Designing a minibinder for an Ideonella DUF3617 domain-containing protein

The target is a DUF3617 domain-containing protein from unclassified Ideonella.

Target sequence: MTSPRKVKAMNTGMRIAAASLLLGAVVGVQAQKLSPGLWENTTSMKTADGKMEAAMAQAQAQMASLPPEQRKMMQDMMAKQGVALGDKGNSIRICLSKEQVERDEIPQEAGQCTRQSMTRSGNTMKFKFACTGERPTTGEGEYTLVSDKAYTGRTVVNTTAKGKTEQMTMTVSGKWLSADCGTLKPRP

Starting binder: DKKFKKLLKKVEKKAKKFQGFPDIYISFSSLIPAAIENPDSKPSIILLEILLIFLDALDKFFFGDDD

In silico complex, binder last:
Amino acid sequence: MTSPRKVKAMNTGMRIAAASLLLGAVVGVQAQKLSPGLWENTTSMKTADGKMEAAMAQAQAQMASLPPEQRKMMQDMMAKQGVALGDKGNSIRICLSKEQVERDEIPQEAGQCTRQSMTRSGNTMKFKFACTGERPTTGEGEYTLVSDKAYTGRTVVNTTAKGKTEQMTMTVSGKWLSADCGTLKPRP
Amino acid sequence: DKKFKKLLKKVEKKAKKFQGFPDIYISFSSLIPAAIENPDSKPSIILLEILLIFLDALDKFFFGDDD
Repeated sequence: MTSPRKVKAMNTGMRIAAASLLLGAVVGVQAQKLSPGLWENTTSMKTADGKMEAAMAQAQAQMASLPPEQRKMMQDMMAKQGVALGDKGNSIRICLSKEQVERDEIPQEAGQCTRQSMTRSGNTMKFKFACTGERPTTGEGEYTLVSDKAYTGRTVVNTTAKGKTEQMTMTVSGKWLSADCGTLKPRP
Repeated sequence: DKKFKKLLKKVEKKAKKFQGFPDIYISFSSLIPAAIENPDSKPSIILLEILLIFLDALDKFFFGDDD
């Protein structure tokens, strides 16, 4: 048995290579994959006690206190960093590398948090994580790969503070903007 | 001037608490340089106040601080 080591897939493969490509494609194609490049990730956060929503409302009021020219200046300052504040959530631009999308992963929190599980069923990825420290934090959620240029997600985060359990719900949507990330670099 | 410097110190201090949560830290700390480009301007002061509003809400959720 001499497999074409290369199927490099030229992707190929031709036929064979097409066969090898198809095998790789079967693994990758049965599961929707995101396109690499520049994405806009929009996140909304809500807490069970409503304090996160109140913070957003307060931020919107602060922005509204600026004359239109100064508000645009502030928005341009944020946009230079890839950030926008909106009434439907906060947007940040991120760059996904080819390597990142090939790993079948969505960007995830790191540092004190460790992913406990991740499973995929079709175009939906479910995950759980736990964060160490003095205040136990756990979370679970799912992302749906709507297409190679769109995803949505929902994560529930629980933490215990001062003897009370607090809950945050994060909703996410992602939209592909461009193959070129410009000045943004992929995150590790 | 004095208000800008005080706000900047508060924002930097609060943002540092999230170094263990890199996505949060990067998202908020990346806007600090934008404010520094126009110190003491009203848009930059409001931007720092907005950052502090969000950082305070996150701090209370993750660490349970009260004020």

Every structure here is computed, and every statement about binding comes from a prediction rather than a measurement.

1. What does Lys42→Arg/Phe61→Trp do to the starting binder, our first incumbent? Prediction: the candidate scores below it. Phe61, on the binder's third helix, packs against the target's Val157, Thr159, Glu166, Gln167 and Met168. Trp keeps these and adds others, including Thr47, while Arg42 reaches target Gln70 as well as Leu66. Binder Ile50 loses target Leu85, but the contacts offer little else to explain the drop.

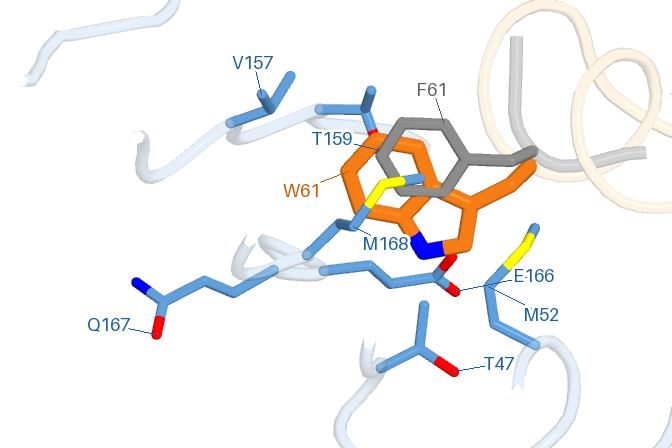
Phe61→Trp near target Thr47, Val157, Thr159 and Met168, with the old side chain gray, the new one orange and target residues blue. Dashes in these pictures mark polar contacts in a single prediction; only those that persist from model to model count as bonds in the text.

2. How does Phe61→Ala/Phe63→Met compare? Prediction: it is expected to be a weaker binder. Ala61 touches only target Thr47, Met63 trades a backbone hydrogen bond to target Arg135 for packing against it, and the binder shifts. A methyl group probably cannot cover the surface that the ring did.

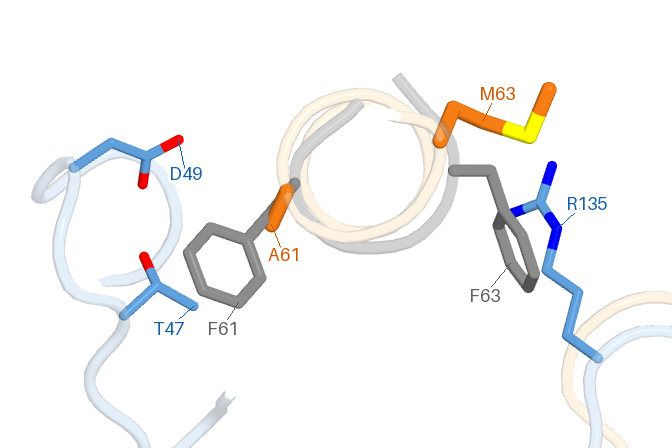
Phe61→Ala/Phe63→Met with target Thr47, Asp49 and Arg135.

3. What about Glu37→Lys/Lys42→Met? Prediction: this pair scores below the incumbent. Glu37, on the binder's second helix, forms a salt bridge with target Lys80, whereas Lys37 finds no lasting partner. Met42 still rests on target Leu66. The charge reversal is a plausible cause, though packing on target Met63, Met73 and Met77 is also lost.

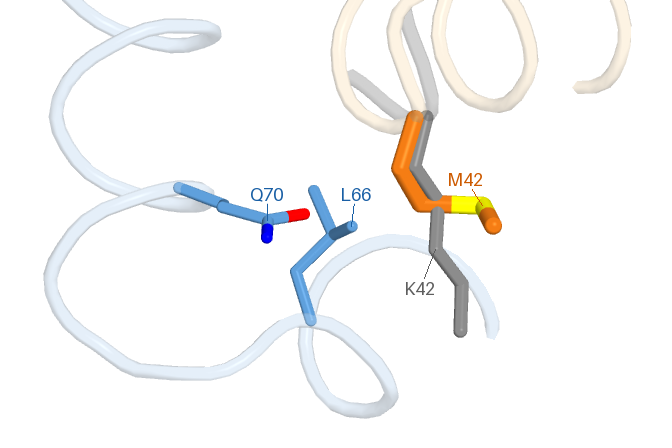
Lys42→Met beside target Leu66 and Gln70.

4. Where does Lys42→Phe/Phe61→Leu land? Prediction: far below the incumbent. No reliable binding arrangement emerges, so there are no new contacts to read. Either the bulky ring introduced near target Leu66 or the ring removed near target Met168 could be responsible.

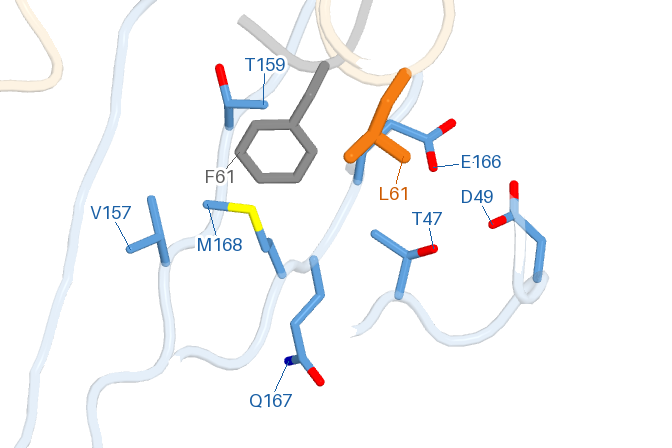
Phe61→Leu with target Val157, Thr159, Glu166 and Met168.

5. How does Ile26→Arg/Ser27→Ala fare? Prediction: it scores above the incumbent and takes its place, so both mutations carry forward. In the second helix, Ile26 only grazes target Arg187, and Arg26 puts a like charge near it. Neither Ser27 nor Ala27 holds a target contact. Elsewhere, binder Glu49 gains a hydrogen bond to target Gln62. The local contacts do not explain the gain, although alanine's preference for helices may help.

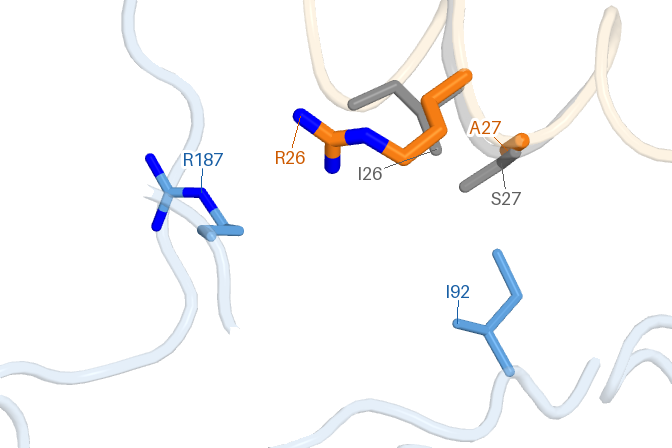
Ile26→Arg/Ser27→Ala with target Ile92 and Arg187.

6. What follows from Phe21→Leu/Ile24→Lys/Ala57→Gly/Phe61→Met? Prediction: a much weaker binder is expected, and the model cannot place it with confidence. In the incumbent, loop residue Phe21 lies on target Cys113 and Cys131, Ala57 lies on target Met52, and Ile24 has no stable partner. Removing both rings and putting flexible glycine in a helix could each be costly.

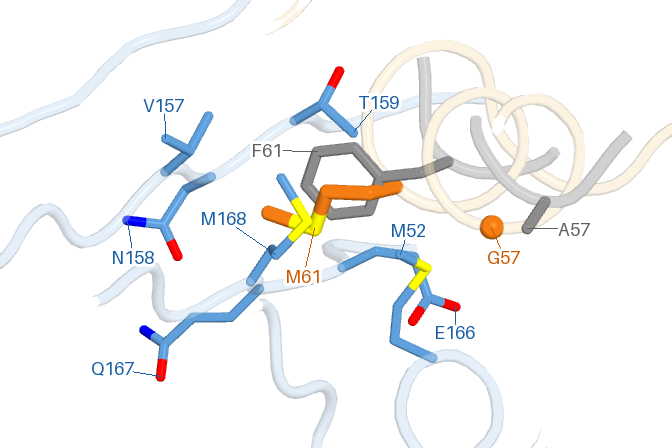
Phe61→Met and Ala57→Gly with target Met52, Val157, Thr159 and Met168.

7. And Ala34→Tyr/Phe61→Leu? Prediction: the candidate falls far below the incumbent. Again the placement is uncertain. Ala34 sits against target Met77, where tyrosine might be too large, but the loss of Phe61, shared with candidates 4 and 6, is also a suspect.

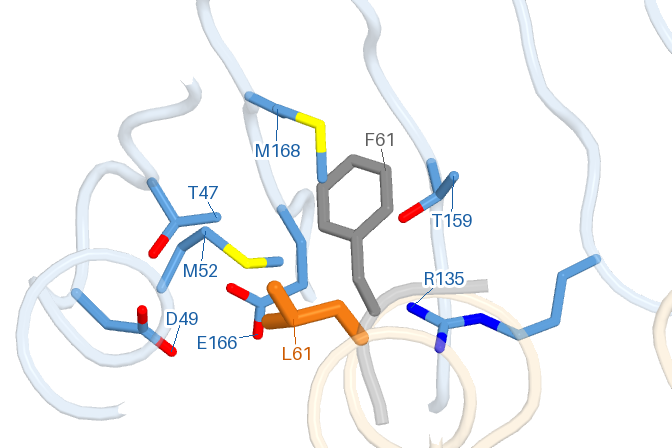
Phe61→Leu, laid onto the earlier design's pose, with target Thr47, Thr159 and Met168.

8. What happens with Phe61→Lys/Phe62→Leu? Prediction: the result is expected to bind much more weakly. The binder moves, and Lys61 meets target Ala55 instead of the strand surface around Val157 and Met168. Position 62, previously skimming target Arg135, Thr137 and Thr159, now packs on Met52. A charged, flexible chain seems a poor substitute for a ring on that partly nonpolar surface.

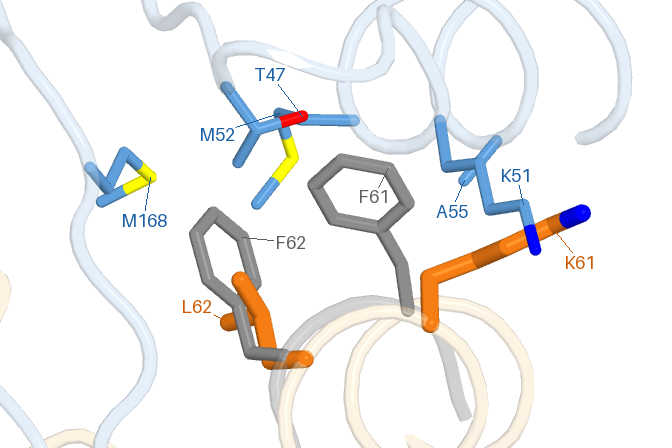
Phe61→Lys/Phe62→Leu with target Met52, Ala55 and Met168.

9. How does Phe61→Leu/Phe63→Met perform? Prediction: it scores far below the incumbent. Leu61 packs only on target Thr47 and Met168, and the backbone hydrogen bond to target Thr159 disappears. Met63 engages target Arg135 more closely than Phe63 did, but the binder shifts and its Gly20 and Phe21 leave their partners. Hydrophobicity alone appears insufficient at position 61.

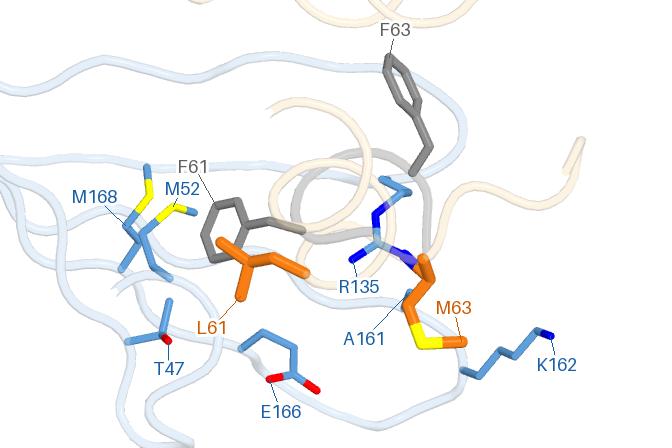
Phe61→Leu/Phe63→Met with target Thr47, Arg135 and Met168.

10. What is the effect of Arg26→Glu/Lys60→Glu? Prediction: the candidate is about level with the incumbent, which stays. Glu26 packs on target Asn11 and Met14, ending the like-charge pairing with Arg187. Glu60 gives up a backbone hydrogen bond to target Arg135 and forms a salt bridge with Lys51, but also approaches the negative Asp49. These gains and losses may cancel.

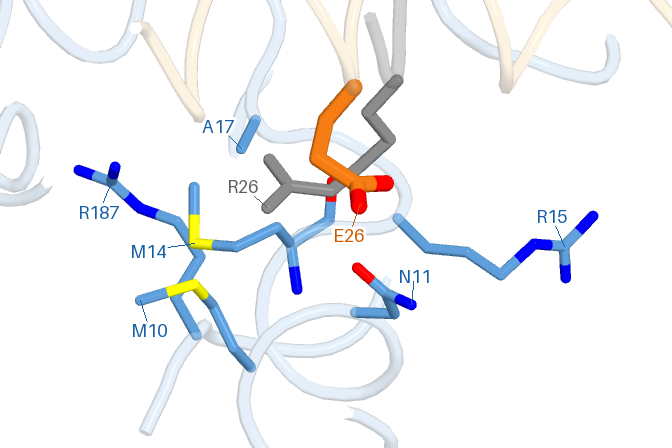
Arg26→Glu with target Asn11, Met14 and Arg187.

11. How about Pro22→Phe/Gly64→Met? Prediction: weaker binding is expected. Pro22, early in the second helix, packs on target Ala110, while Phe22 keeps no consistent contact. Neighboring Gly20 also loses its backbone hydrogen bond to target Gln112. Met64, in the binder's tail, packs on target Arg135, which glycine only brushed, but this apparently does not compensate.

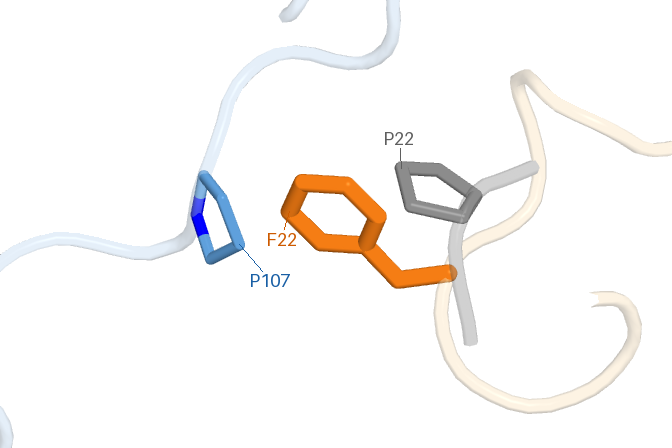
Pro22→Phe with target Pro107.

12. Where does Glu37→Asp/Ser44→Val/Ile53→Glu/Phe61→Met stand? Prediction: its score is far below the incumbent's. The shorter Asp37 loses the salt bridge to target Lys80, and Val44 packs more fully on target Met77. Glu53 swaps packing on target Ala55 and Gln58 for hydrogen bonds to Gln58 and Gln62. The binder is displaced, with Met61 on target Lys51 and Met52, away from the strands. The lost ring may matter again, but no mutation is isolated.

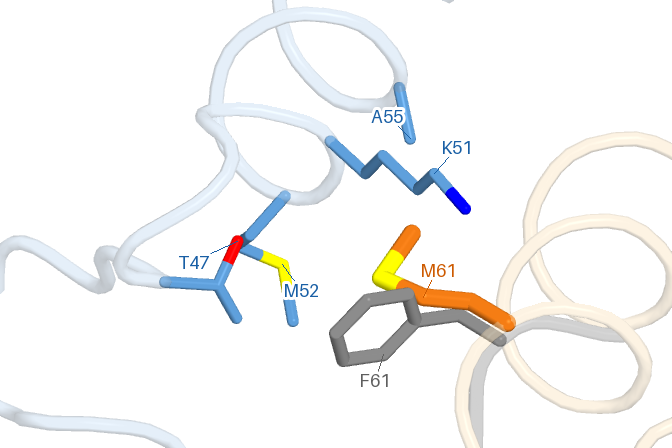
Phe61→Met with target Thr47, Lys51, Met52 and Ala55.

13. What comes of Asp23→Gly/Ser44→Pro? Prediction: the incumbent scores above this candidate. Asp23 forms a salt bridge with target Arg187 and packs on Glu109 despite their like charges. Gly23 keeps only the backbone hydrogen bond to Glu109. Pro44 packs on target Met77, but binder Ala34, Glu37 and Glu49 lose contacts. Glycine and proline can both unsettle helices, which may contribute.

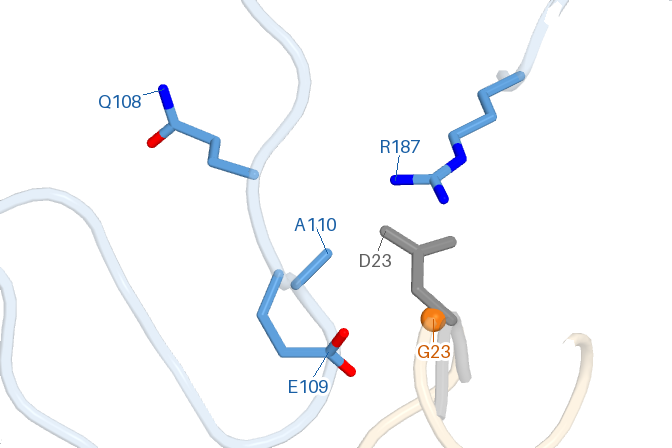
Asp23→Gly with target Glu109, Ala110 and Arg187.

14. How does Asp23→Pro/Lys60→Glu turn out? Prediction: it roughly ties with the incumbent and is not kept. Pro23 gives up target Glu109 and Arg187 and only skims Arg15, while binder Arg26 gains a salt bridge to Glu109. Glu60 again pairs with target Lys51 near Asp49, this time retaining the backbone bond to Arg135. The Asp23 salt bridge therefore looks replaceable.

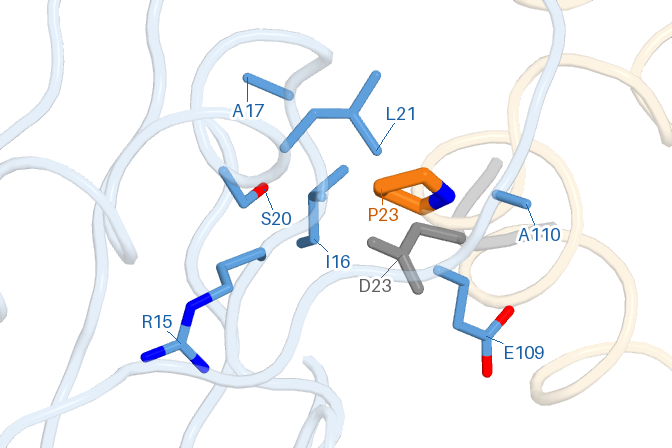
Asp23→Pro with target Arg15, Glu109 and Ala110.

15. What does Asp23→Val/Pro43→Leu/Glu49→Lys/Phe54→Ile give? Prediction: a stronger binder is expected, and it becomes the incumbent. Val23 loses the salt bridge to target Arg187 but keeps the backbone bond to Glu109, now without charge repulsion, and packs on Asn41, Ile92 and Pro107. Leu43 keeps target Met73 and Met74 and exchanges Gln70 for Met77. Ile54 adds target Leu85 to Met56 and Ala59, while Lys49 drops the hydrogen bond to target Gln62. Binder Arg26 now hydrogen-bonds to the backbone of target Gln81 and Arg93, although Gly20 and Phe21 leave target Gln112, Cys113 and Cys131. Better nonpolar packing is a reasonable explanation, but the credit belongs to the set.

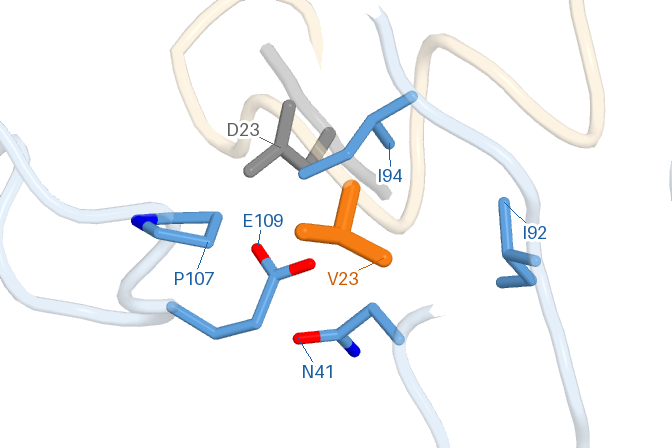
Asp23→Val with target Asn41, Ile92, Pro107 and Glu109.

The best design overall is candidate 15, which carries Asp23→Val/Ile26→Arg/Ser27→Ala/Pro43→Leu/Glu49→Lys/Phe54→Ile. It scores above the start, with a confidently predicted interface.

Final binder: DKKFKKLLKKVEKKAKKFQGFPVIYRAFSSLIPAAIENPDSKLSIILLKILLIILDALDKFFFGDDD

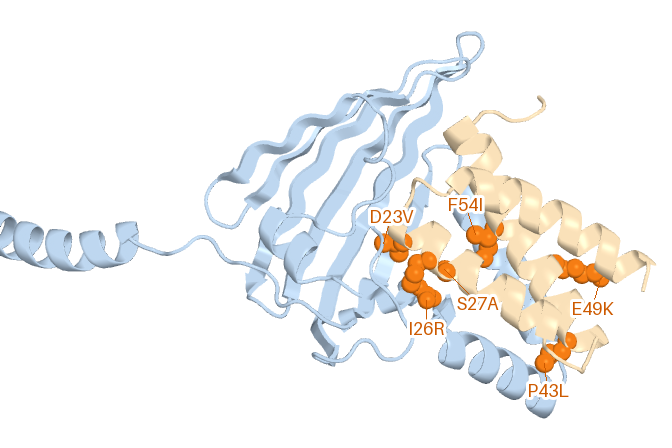
The final complex, with the target pale blue, the binder pale orange and side chains that differ from the start as orange spheres.

For this target, the predictions favor a largely nonpolar binding face. Binder Leu31, Leu43, Ile46, Leu47, Ile50, Ile53, Ile54, Ala57 and Leu58 cover the target's methionine-rich helices, from Met52 to Met78, along with Val83 and Leu85. Many of these positions were never varied, so their case rests on modelled contacts.

At binder position 61, the predictions favor phenylalanine against target Val157, Thr159 and Met168. Every candidate replacing it scores lower, even with tryptophan, though always alongside other mutations. Near target Ile92, they favor the combination of a small hydrophobic residue at binder position 23, arginine at 26 to reach the target's backbone, and alanine at 27.

They argue against losing the Phe61 ring and, more tentatively, against glycine in the helices, a bulky replacement for Pro22, or changing Glu37. Extra contacts or a new salt bridge are not enough by themselves to predict tighter binding.